# Changes to a minibinder against Immunity protein 70

Target, Immunity protein 70 from Bacillales (possibly a single domain of it): MATGLMVDFYWYQLGTSDFVHSFFSTISYHLEKEGWGTKYPHLMKELYSGKLPLENIPKAIKEAKEVHEKLKLFSPSEVVWDIEDLSKQPPWGDDISSDIKDLSNYFVTSDGKDMFEVLFYALNEALEEKVDLKIETL

Starting design, a 67-residue minibinder: NEIEDLTRQLKEMLGEENFDEIMPSPGSMEGRMPFVRIMFRVLGDKADMKKARKLHKKLVLLLLAQQ

This is the structural model for those sequences.
Amino acid sequence: MATGLMVDFYWYQLGTSDFVHSFFSTISYHLEKEGWGTKYPHLMKELYSGKLPLENIPKAIKEAKEVHEKLKLFSPSEVVWDIEDLSKQPPWGDDISSDIKDLSNYFVTSDGKDMFEVLFYALNEALEEKVDLKIETL
Amino acid sequence: NEIEDLTRQLKEMLGEENFDEIMPSPGSMEGRMPFVRIMFRVLGDKADMKKARKLHKKLVLLLLAQQ
């Protein structure tokens, strides 16, 4: 199953549902000490639950920028595949590109693009096109 | 005409084979889903990607208006 970001009628592919869950699990585990969505609600609750309303996109961009910067402090070995089962490991194990130096560039979409680049592009396009940003699984 | 001009510009930016992949059903998910994938794969510059998306959306809307 493929999960992607939807802006208007354009779909920005991210990866499998498990991959996308690992992205948000990693954010919450390392950066949200009080629990899922308590610090970055526009990303973790609104977007991840399916729809980020247009009026909250600027807040989500601020959240994503902070998350991106803070994830630079973590090594790739600190990725969290599933916050609900910490024993689960990424299917690729430690087989990652030498260009990946921390968790800020660890996540690469199924199309080979940096996850944060795609996320920022989709957030800004939704804001510019004046539409909600959606996340959908096909 | 405008449709022909938009088509020519998109073919120049993406290549004819990539363009043909995105236009089997204008306005459908079959045409819109591969567009973003192709745009990211072929175009490396954000300005080029934004231009291609705007051209594609305009072309799709014009084709839908021909109903």

The site on the target includes an aromatic stretch, Phe9, Tyr10, Trp11 and Tyr12, flanked by Asp8 and Gln13. Nearby lie a loop carrying Asp111 and Lys113, and a helix presenting Tyr121 and the acidic Glu125, Glu128 and Glu129. The binder meets this surface with helices 3 and 4.

All structures and binding changes here come from computation on predicted interfaces, not from measurement. Each trial modifies the current lead, initially the starting design, and is compared with it. Changed residues always belong to the binder.

## Glu30 to Ala

Glu30, in helix 3, has no stable contact with the target. With Ala here, the binder is predicted to bind better, and the change is carried forward.

Ala30 makes no contact either. Binder Arg53 gains a hydrogen bond to target Tyr121, while some packing against target Trp11, Glu129 and Leu138 is lost. The benefit may be indirect, since alanine favors helices and the change removes a negative charge from a binder facing an acidic site.

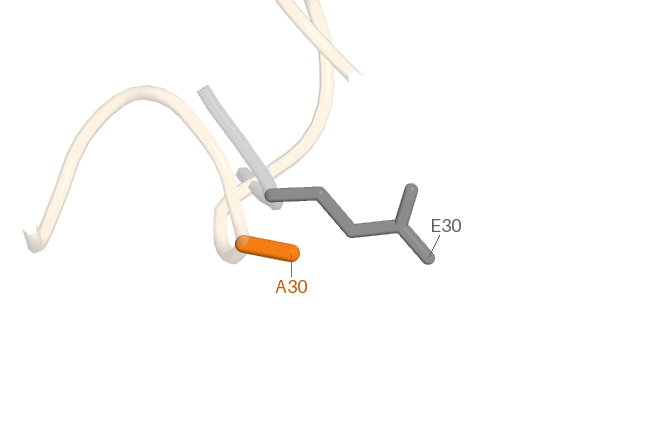
Glu30 to Ala, with no target residue near enough to draw; close-ups show old side chains in gray, new ones in orange and target residues in blue. Dashes in these pictures mark polar contacts in a single prediction; some don't hold up in repeat predictions, and the text doesn't count them.

## Gly31 to Ser

Gly31, also in helix 3, lies clear of the target. Serine at this position appears in the model to impair binding, so the lead stays as it is.

The variant has no reliable docked arrangement, leaving no contacts to explain the result.

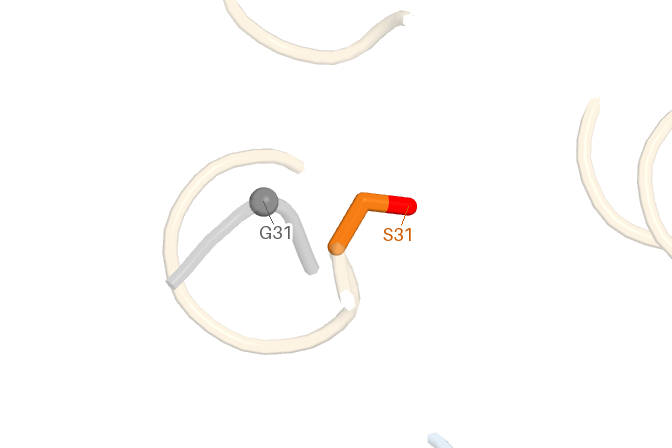
Gly31 to Ser, with no target residue within drawing range.

## Arg37 to Gln, Met39 to Phe and Lys50 to Leu

In helix 3, Arg37 rests against target Asp111 and Met39 against target Tyr121. Lys50, in helix 4, only grazes target Glu128. Together the changes greatly reduce predicted binding and are discarded.

The model cannot place this variant with confidence. A rigid ring at 39 may crowd target Tyr121, and two positive charges near acidic residues are gone, but the effects cannot be separated.

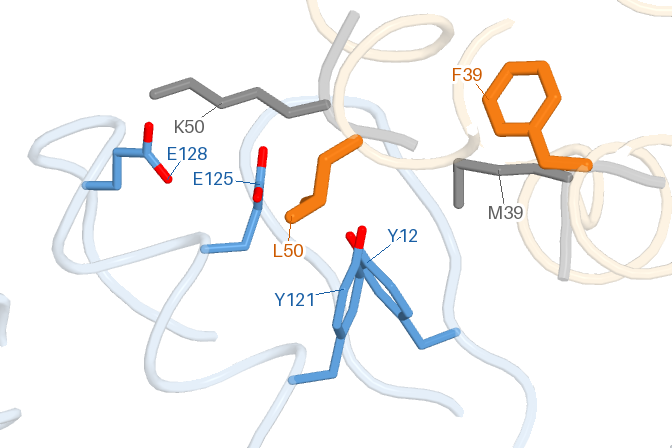
Lys50 to Leu and Met39 to Phe, with target Tyr12, Tyr121, Glu125 and Glu128.

## Arg32 to His and Met33 to Arg

In helix 3, Arg32 lies against target Phe9 and hydrogen-bonds to its backbone, while Met33 contacts target Trp11. The computed verdict on this pair is neutral, and the lead is unchanged.

His32 keeps the packing without the hydrogen bond, and Arg33 just brushes target Trp11 and Leu138. Binder Arg53 loses its hydrogen bond to target Tyr121, but binder Val36, Arg53 and Lys57 gain packing, which may offset the losses.

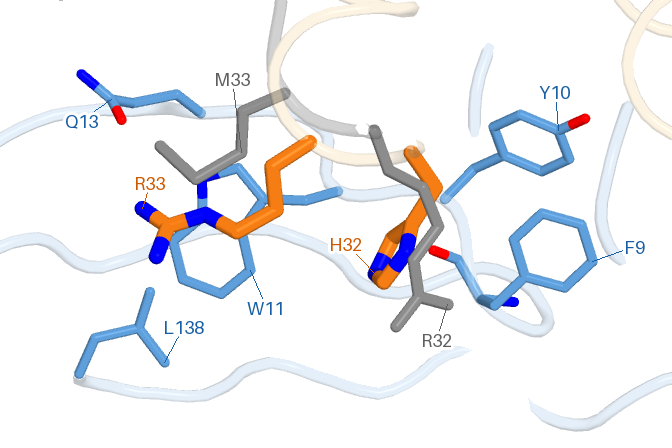
Arg32 to His and Met33 to Arg, with target Phe9, Tyr10, Trp11, Gln13 and Leu138.

## Met29 to Asp and His56 to Lys

Met29, in helix 3, sits against target Trp11 and Leu138. His56, in helix 4, both contacts and hydrogen-bonds to target Tyr10. The variant is expected to associate far less readily than the current lead and is dropped.

No dependable pose emerges. Aspartate is a poor match for a hydrophobic patch, and lysine lacks the ring that histidine offers target Tyr10, so either could be responsible.

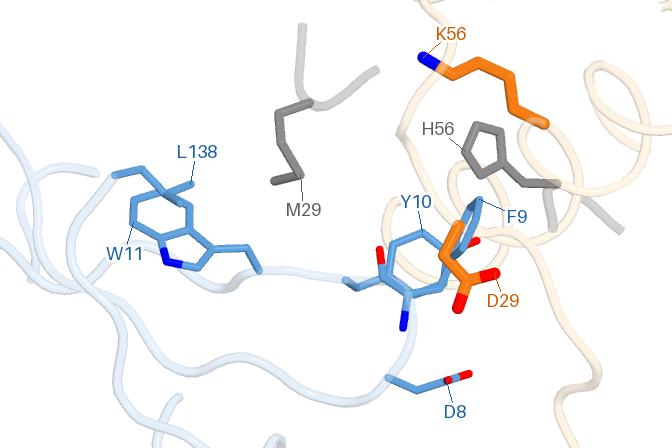
Met29 to Asp and His56 to Lys, overlaid on the earlier design's pose, with target Asp8, Phe9, Tyr10, Trp11 and Leu138.

## Phe35 to Met, Met49 to Ile and Lys57 to Tyr

Phe35, in helix 3, contacts target Tyr10, and Met49, in helix 4, contacts target Tyr121. Lys57, also in helix 4, forms a salt bridge with target Asp8, leans on target Phe9 and shares a backbone hydrogen bond with target Tyr10. With all three changed, the binder is predicted to bind much worse, and the lead stands.

The placement of the variant is uncertain. Tyrosine cannot form the salt bridge, methionine gives up an aromatic contact, and branched isoleucine has less reach than methionine. Any of these may contribute.

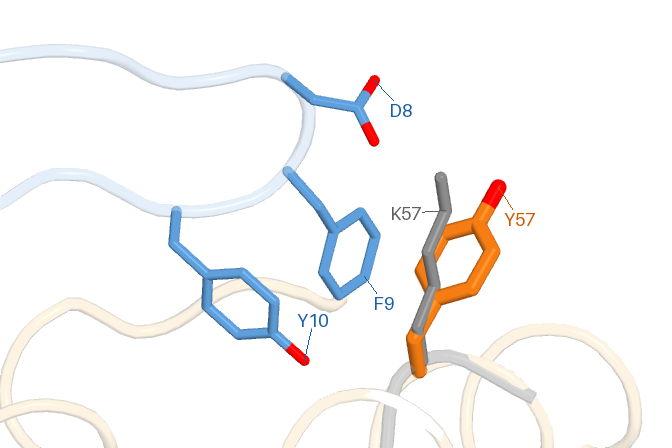
Lys57 to Tyr, overlaid on the earlier design's pose, with target Asp8, Phe9 and Tyr10.

## Pro24 to Ala, Pro34 to Gln and Gly44 to Pro

Pro24 in helix 2, Pro34 in helix 3 and Gly44 in a loop all lack lasting target contacts. The modeled combination appears to enhance binding greatly, and it becomes the current lead.

The new residues do not engage the target, and no contacts shift elsewhere, so the likely explanation is the binder's own fold. Proline cannot donate a backbone hydrogen bond and tends to disrupt helices, whereas in a loop it can limit flexibility. The individual contributions are unresolved.

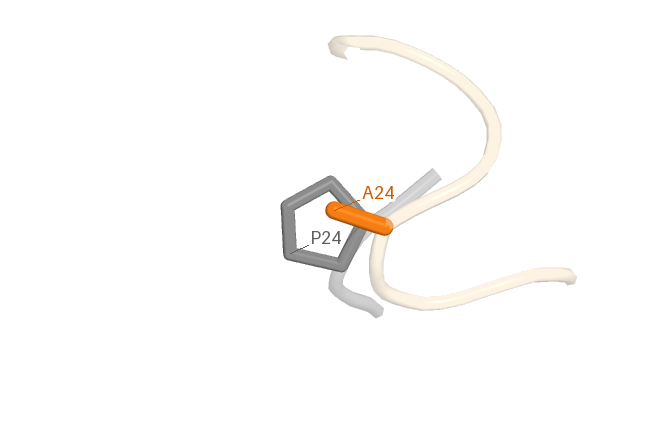
Pro24 to Ala, with no target residue close enough to show.

## Glu21 to Lys

Glu21, in helix 2, is outside the interface. Reversing its charge does essentially nothing to predicted binding, and the change is not kept.

Lys21 also stays off the target, although binder Arg37 gains contact with target Asp111. Charge at this position seems to matter little.

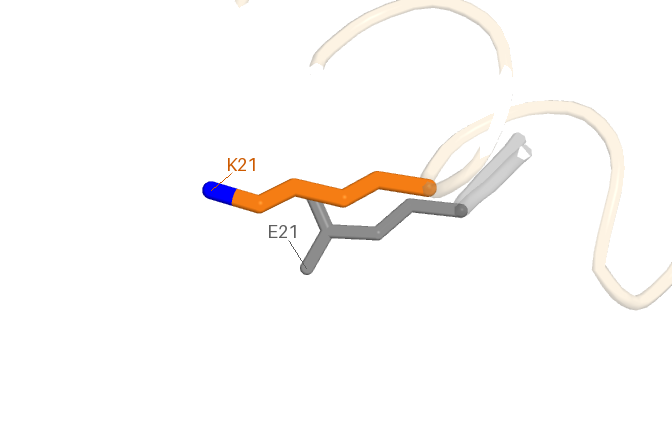
Glu21 to Lys, with no target residue in range.

## Arg32 to Tyr, Val36 to Ser and Lys54 to Glu

Arg32 holds target Phe9 through packing and a backbone hydrogen bond. Val36, in helix 3, nestles against target Tyr10 and Tyr12, and Lys54, in helix 4, pairs with target Glu129. The set is computed to be strongly destabilizing for binding and is rejected.

Tyr32 contacts target Phe9 and Tyr10 without the hydrogen bond. Ser36 bonds to the backbone of target Trp11 and still touches Tyr12, but leaves Tyr10. Glu54 loses the salt bridge. Among other shifts, binder Lys57 leaves target Phe9 and pairs with Glu129. The new contacts probably fail to repay the lost hydrophobic cover and charge pairing.

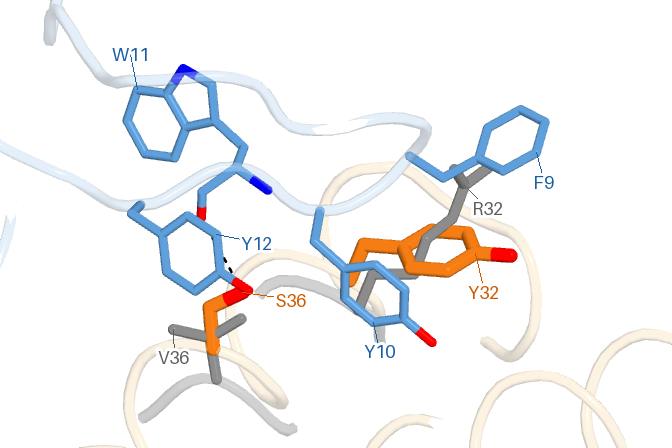
Val36 to Ser and Arg32 to Tyr, with target Phe9, Tyr10, Trp11 and Tyr12.

## Gly31 to Ser and Leu55 to Ala

Neither Gly31 in helix 3 nor Leu55 in helix 4 contacts the target steadily. This variant is expected to associate more readily than the current lead, and both changes are adopted.

The new residues also remain off the interface. Binder Arg37 gains packing on target Asp111, and binder Lys50 loses packing on target Glu128, which does little to explain the gain. Ser31 alone was unfavorable in an earlier lead, so either Ala55 outweighs it or its effect depends on the surrounding changes.

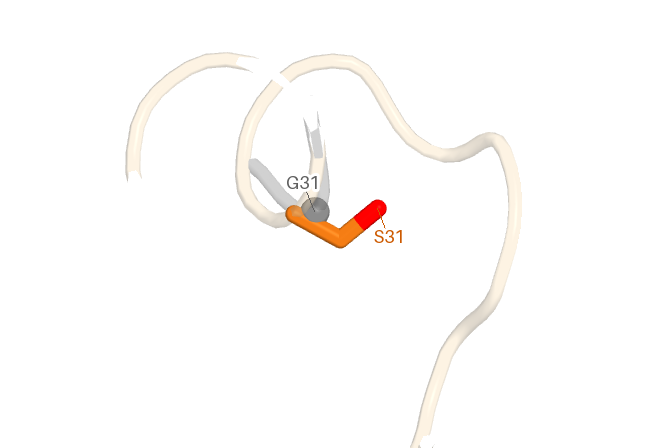
Gly31 to Ser, with no target residue near enough to appear.

## Arg37 to Phe, Phe40 to Leu and Arg53 to Ala

Arg37 touches target Asp111, and Phe40, in helix 3, fits against target Tyr12, Lys113 and Tyr121. Arg53, in helix 4, contacts target Tyr10, hydrogen-bonds to Tyr121 and forms salt bridges with Glu125, Glu128 and Glu129. With these changes, predicted binding is much weaker, and the lead is retained.

Phe37 still touches target Asp111, but Leu40 keeps only a backbone hydrogen bond with target Lys113, and Ala53 retains only its contacts with target Tyr10. Losing both the aromatic packing and the charge network plausibly explains the drop.

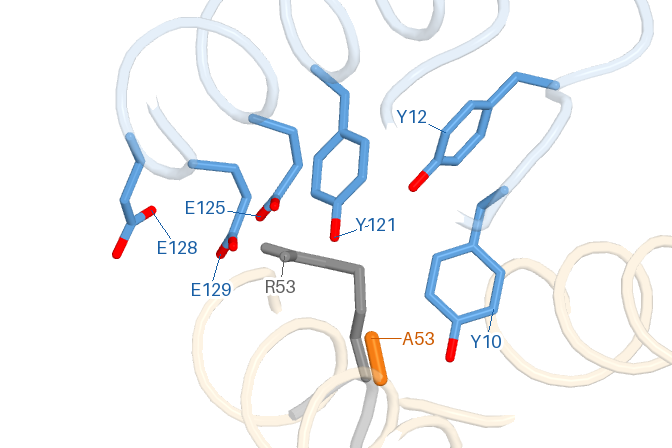
Arg53 to Ala, with target Tyr10, Tyr12, Tyr121, Glu125, Glu128 and Glu129.

## Asn1 to Ser

Asn1, at the binder's amino terminus, has no steady partner on the target. Serine appears to leave modeled binding unaffected and is not carried forward.

Ser1 makes no contact either, as might be expected for a mild polar exchange at the end of the chain.

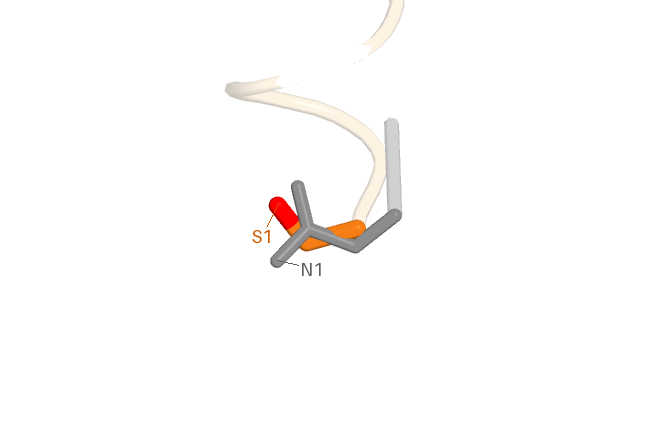
Asn1 to Ser, with no target residue nearby to draw.

## Met33 to Thr and Lys50 to Asp

Met33 lies against target Trp11, and Lys50 now forms a salt bridge with target Glu128. The pair improves predicted binding and is carried forward.

Thr33 maintains the contact with target Trp11. Asp50 hydrogen-bonds to target Tyr121, although it sits near the like charge of Glu128. Binder Phe40 extends its packing to target Val118 and Glu117, and binder Arg32 reaches target Tyr10, while binder Lys54 loses its bridge to target Glu129. The added bond and packing may outweigh the repulsion, but neither change is tested alone.

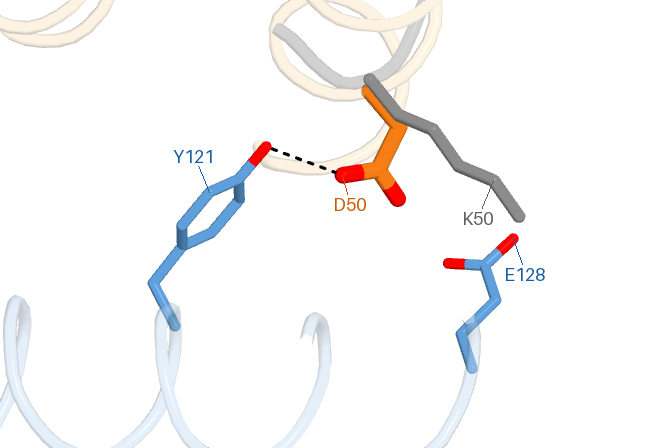
Lys50 to Asp, with target Tyr121 and Glu128.

## Met39 to Tyr, Lys46 to Ile and Arg53 to Glu

Met39, Lys46 in helix 4, and Arg53 all press against target Tyr121, and Arg53 also bridges the neighboring glutamates. The computed effect is strongly destabilizing for binding, so none of the changes is kept.

The model finds no convincing docking. Glu53 would put a negative charge against target Glu125, Glu128 and Glu129, a likely cause, though disturbed packing around target Tyr121 may contribute.

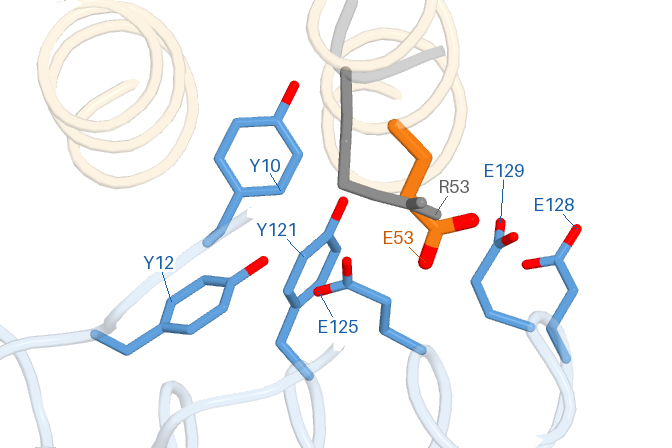
Arg53 to Glu, overlaid on the earlier design's pose, with target Tyr10, Tyr12, Tyr121, Glu125, Glu128 and Glu129.

## Gly27 to Pro and Met49 to Gln

Gly27 occupies a loop without stable target contact, and Met49 rests on target Tyr121. The variant is expected to associate less readily than the current lead and is set aside.

Pro27 makes no contact, and Gln49 trades packing for a hydrogen bond to target Tyr121. Binder Met39 leaves that ring, binder Arg37 leaves target Asp111, and binder Phe40 loses its backbone bond with target Lys113, while binder Leu61 reaches target Phe9. Reduced nonpolar cover of Tyr121 or a strained binder loop could account for the result.

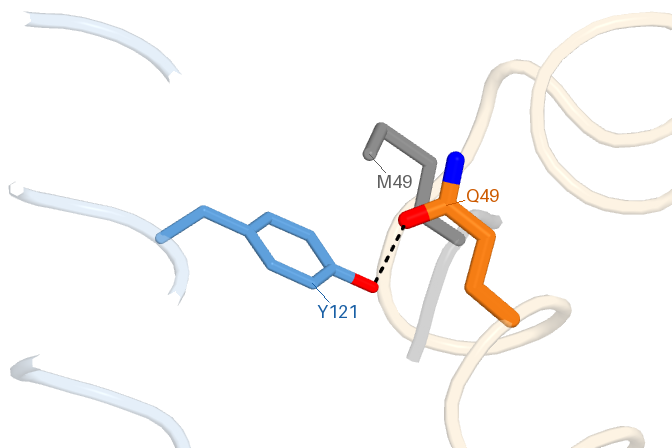
Met49 to Gln, with target Tyr121.

## Arg32 to Tyr and Leu61 to Met

Arg32 hydrogen-bonds to the backbone of target Phe9 and contacts both Phe9 and Tyr10. Leu61, in helix 4, only skims target Phe9. With both changes, the binder is predicted to bind much worse, and the lead is unchanged.

Tyr32 keeps the packing but not the hydrogen bond, and Met61 has no steady contact. Binder Arg53 loses its backbone bond with target Tyr10 and its packing on Tyr121. As in the earlier Tyr32 variant, binder Lys57 leaves target Phe9 and pairs with Glu129. The His32 variant lost the same Phe9 bond without a predicted penalty, so tyrosine's bulk may be the problem, although it is never tested alone.

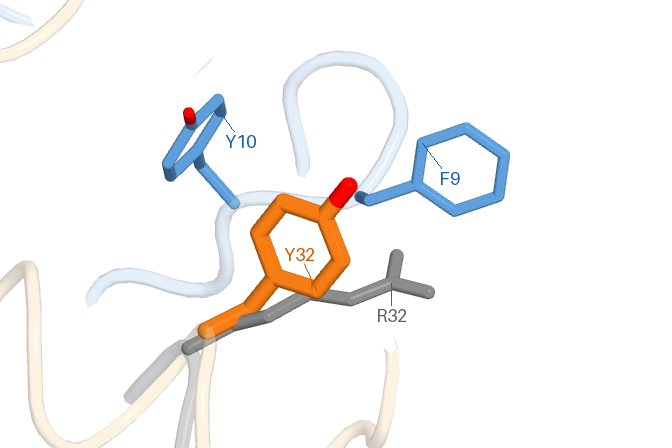
Arg32 to Tyr, with target Phe9 and Tyr10.

## The resulting design

The best design is the lead produced by Met33 to Thr and Lys50 to Asp. It also carries Ala24, Ala30, Ser31, Gln34, Pro44 and Ala55. Its interface is modeled with confidence, and it is predicted to bind far better than the start.

Final sequence: NEIEDLTRQLKEMLGEENFDEIMASPGSMASRTQFVRIMFRVLPDKADMDKARKAHKKLVLLLLAQQ

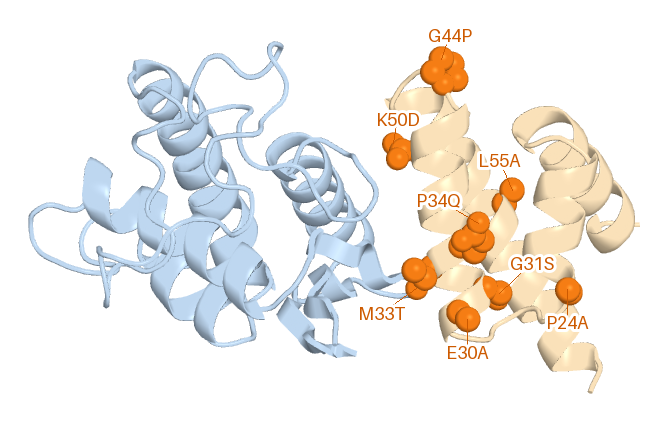
The whole final complex, with the target in pale blue, the binder in pale orange and side chains that differ from the start as orange spheres.

## What the target wants from a binder

Most changes are tested in groups, so preferences at single positions remain inferences. The predictions favor hydrophobic cover of the target's aromatic residues. Binder Phe35 and Val36 cover target Tyr10, and the large ring of binder Phe40 lies against target Tyr12, Val118 and Tyr121. Flexible Met39 and Met49 also surround target Tyr121, with binder Asp50 adding a hydrogen bond. Binder Val60 covers target Phe9, and a small threonine at 33 suffices against target Trp11.

They also favor long, positive side chains facing the acidic residues: binder Arg53 at target Glu125, Glu128 and Glu129, Lys54 at Glu128, Lys57 at Asp8 and Arg37 at Asp111. Binder Arg32 and His56 add hydrogen bonds to the backbone of target Phe9 and to target Tyr10, respectively. Away from the interface, the largest predicted gain accompanies removing prolines from helices and placing one in the loop at 44.

The predictions argue against shortening or reversing the charge of binder Arg53, placing tyrosine at 32 or 57, placing aromatic rings at 39, shrinking Phe40, and putting polar or charged residues at the hydrophobic positions 29, 36 and 49.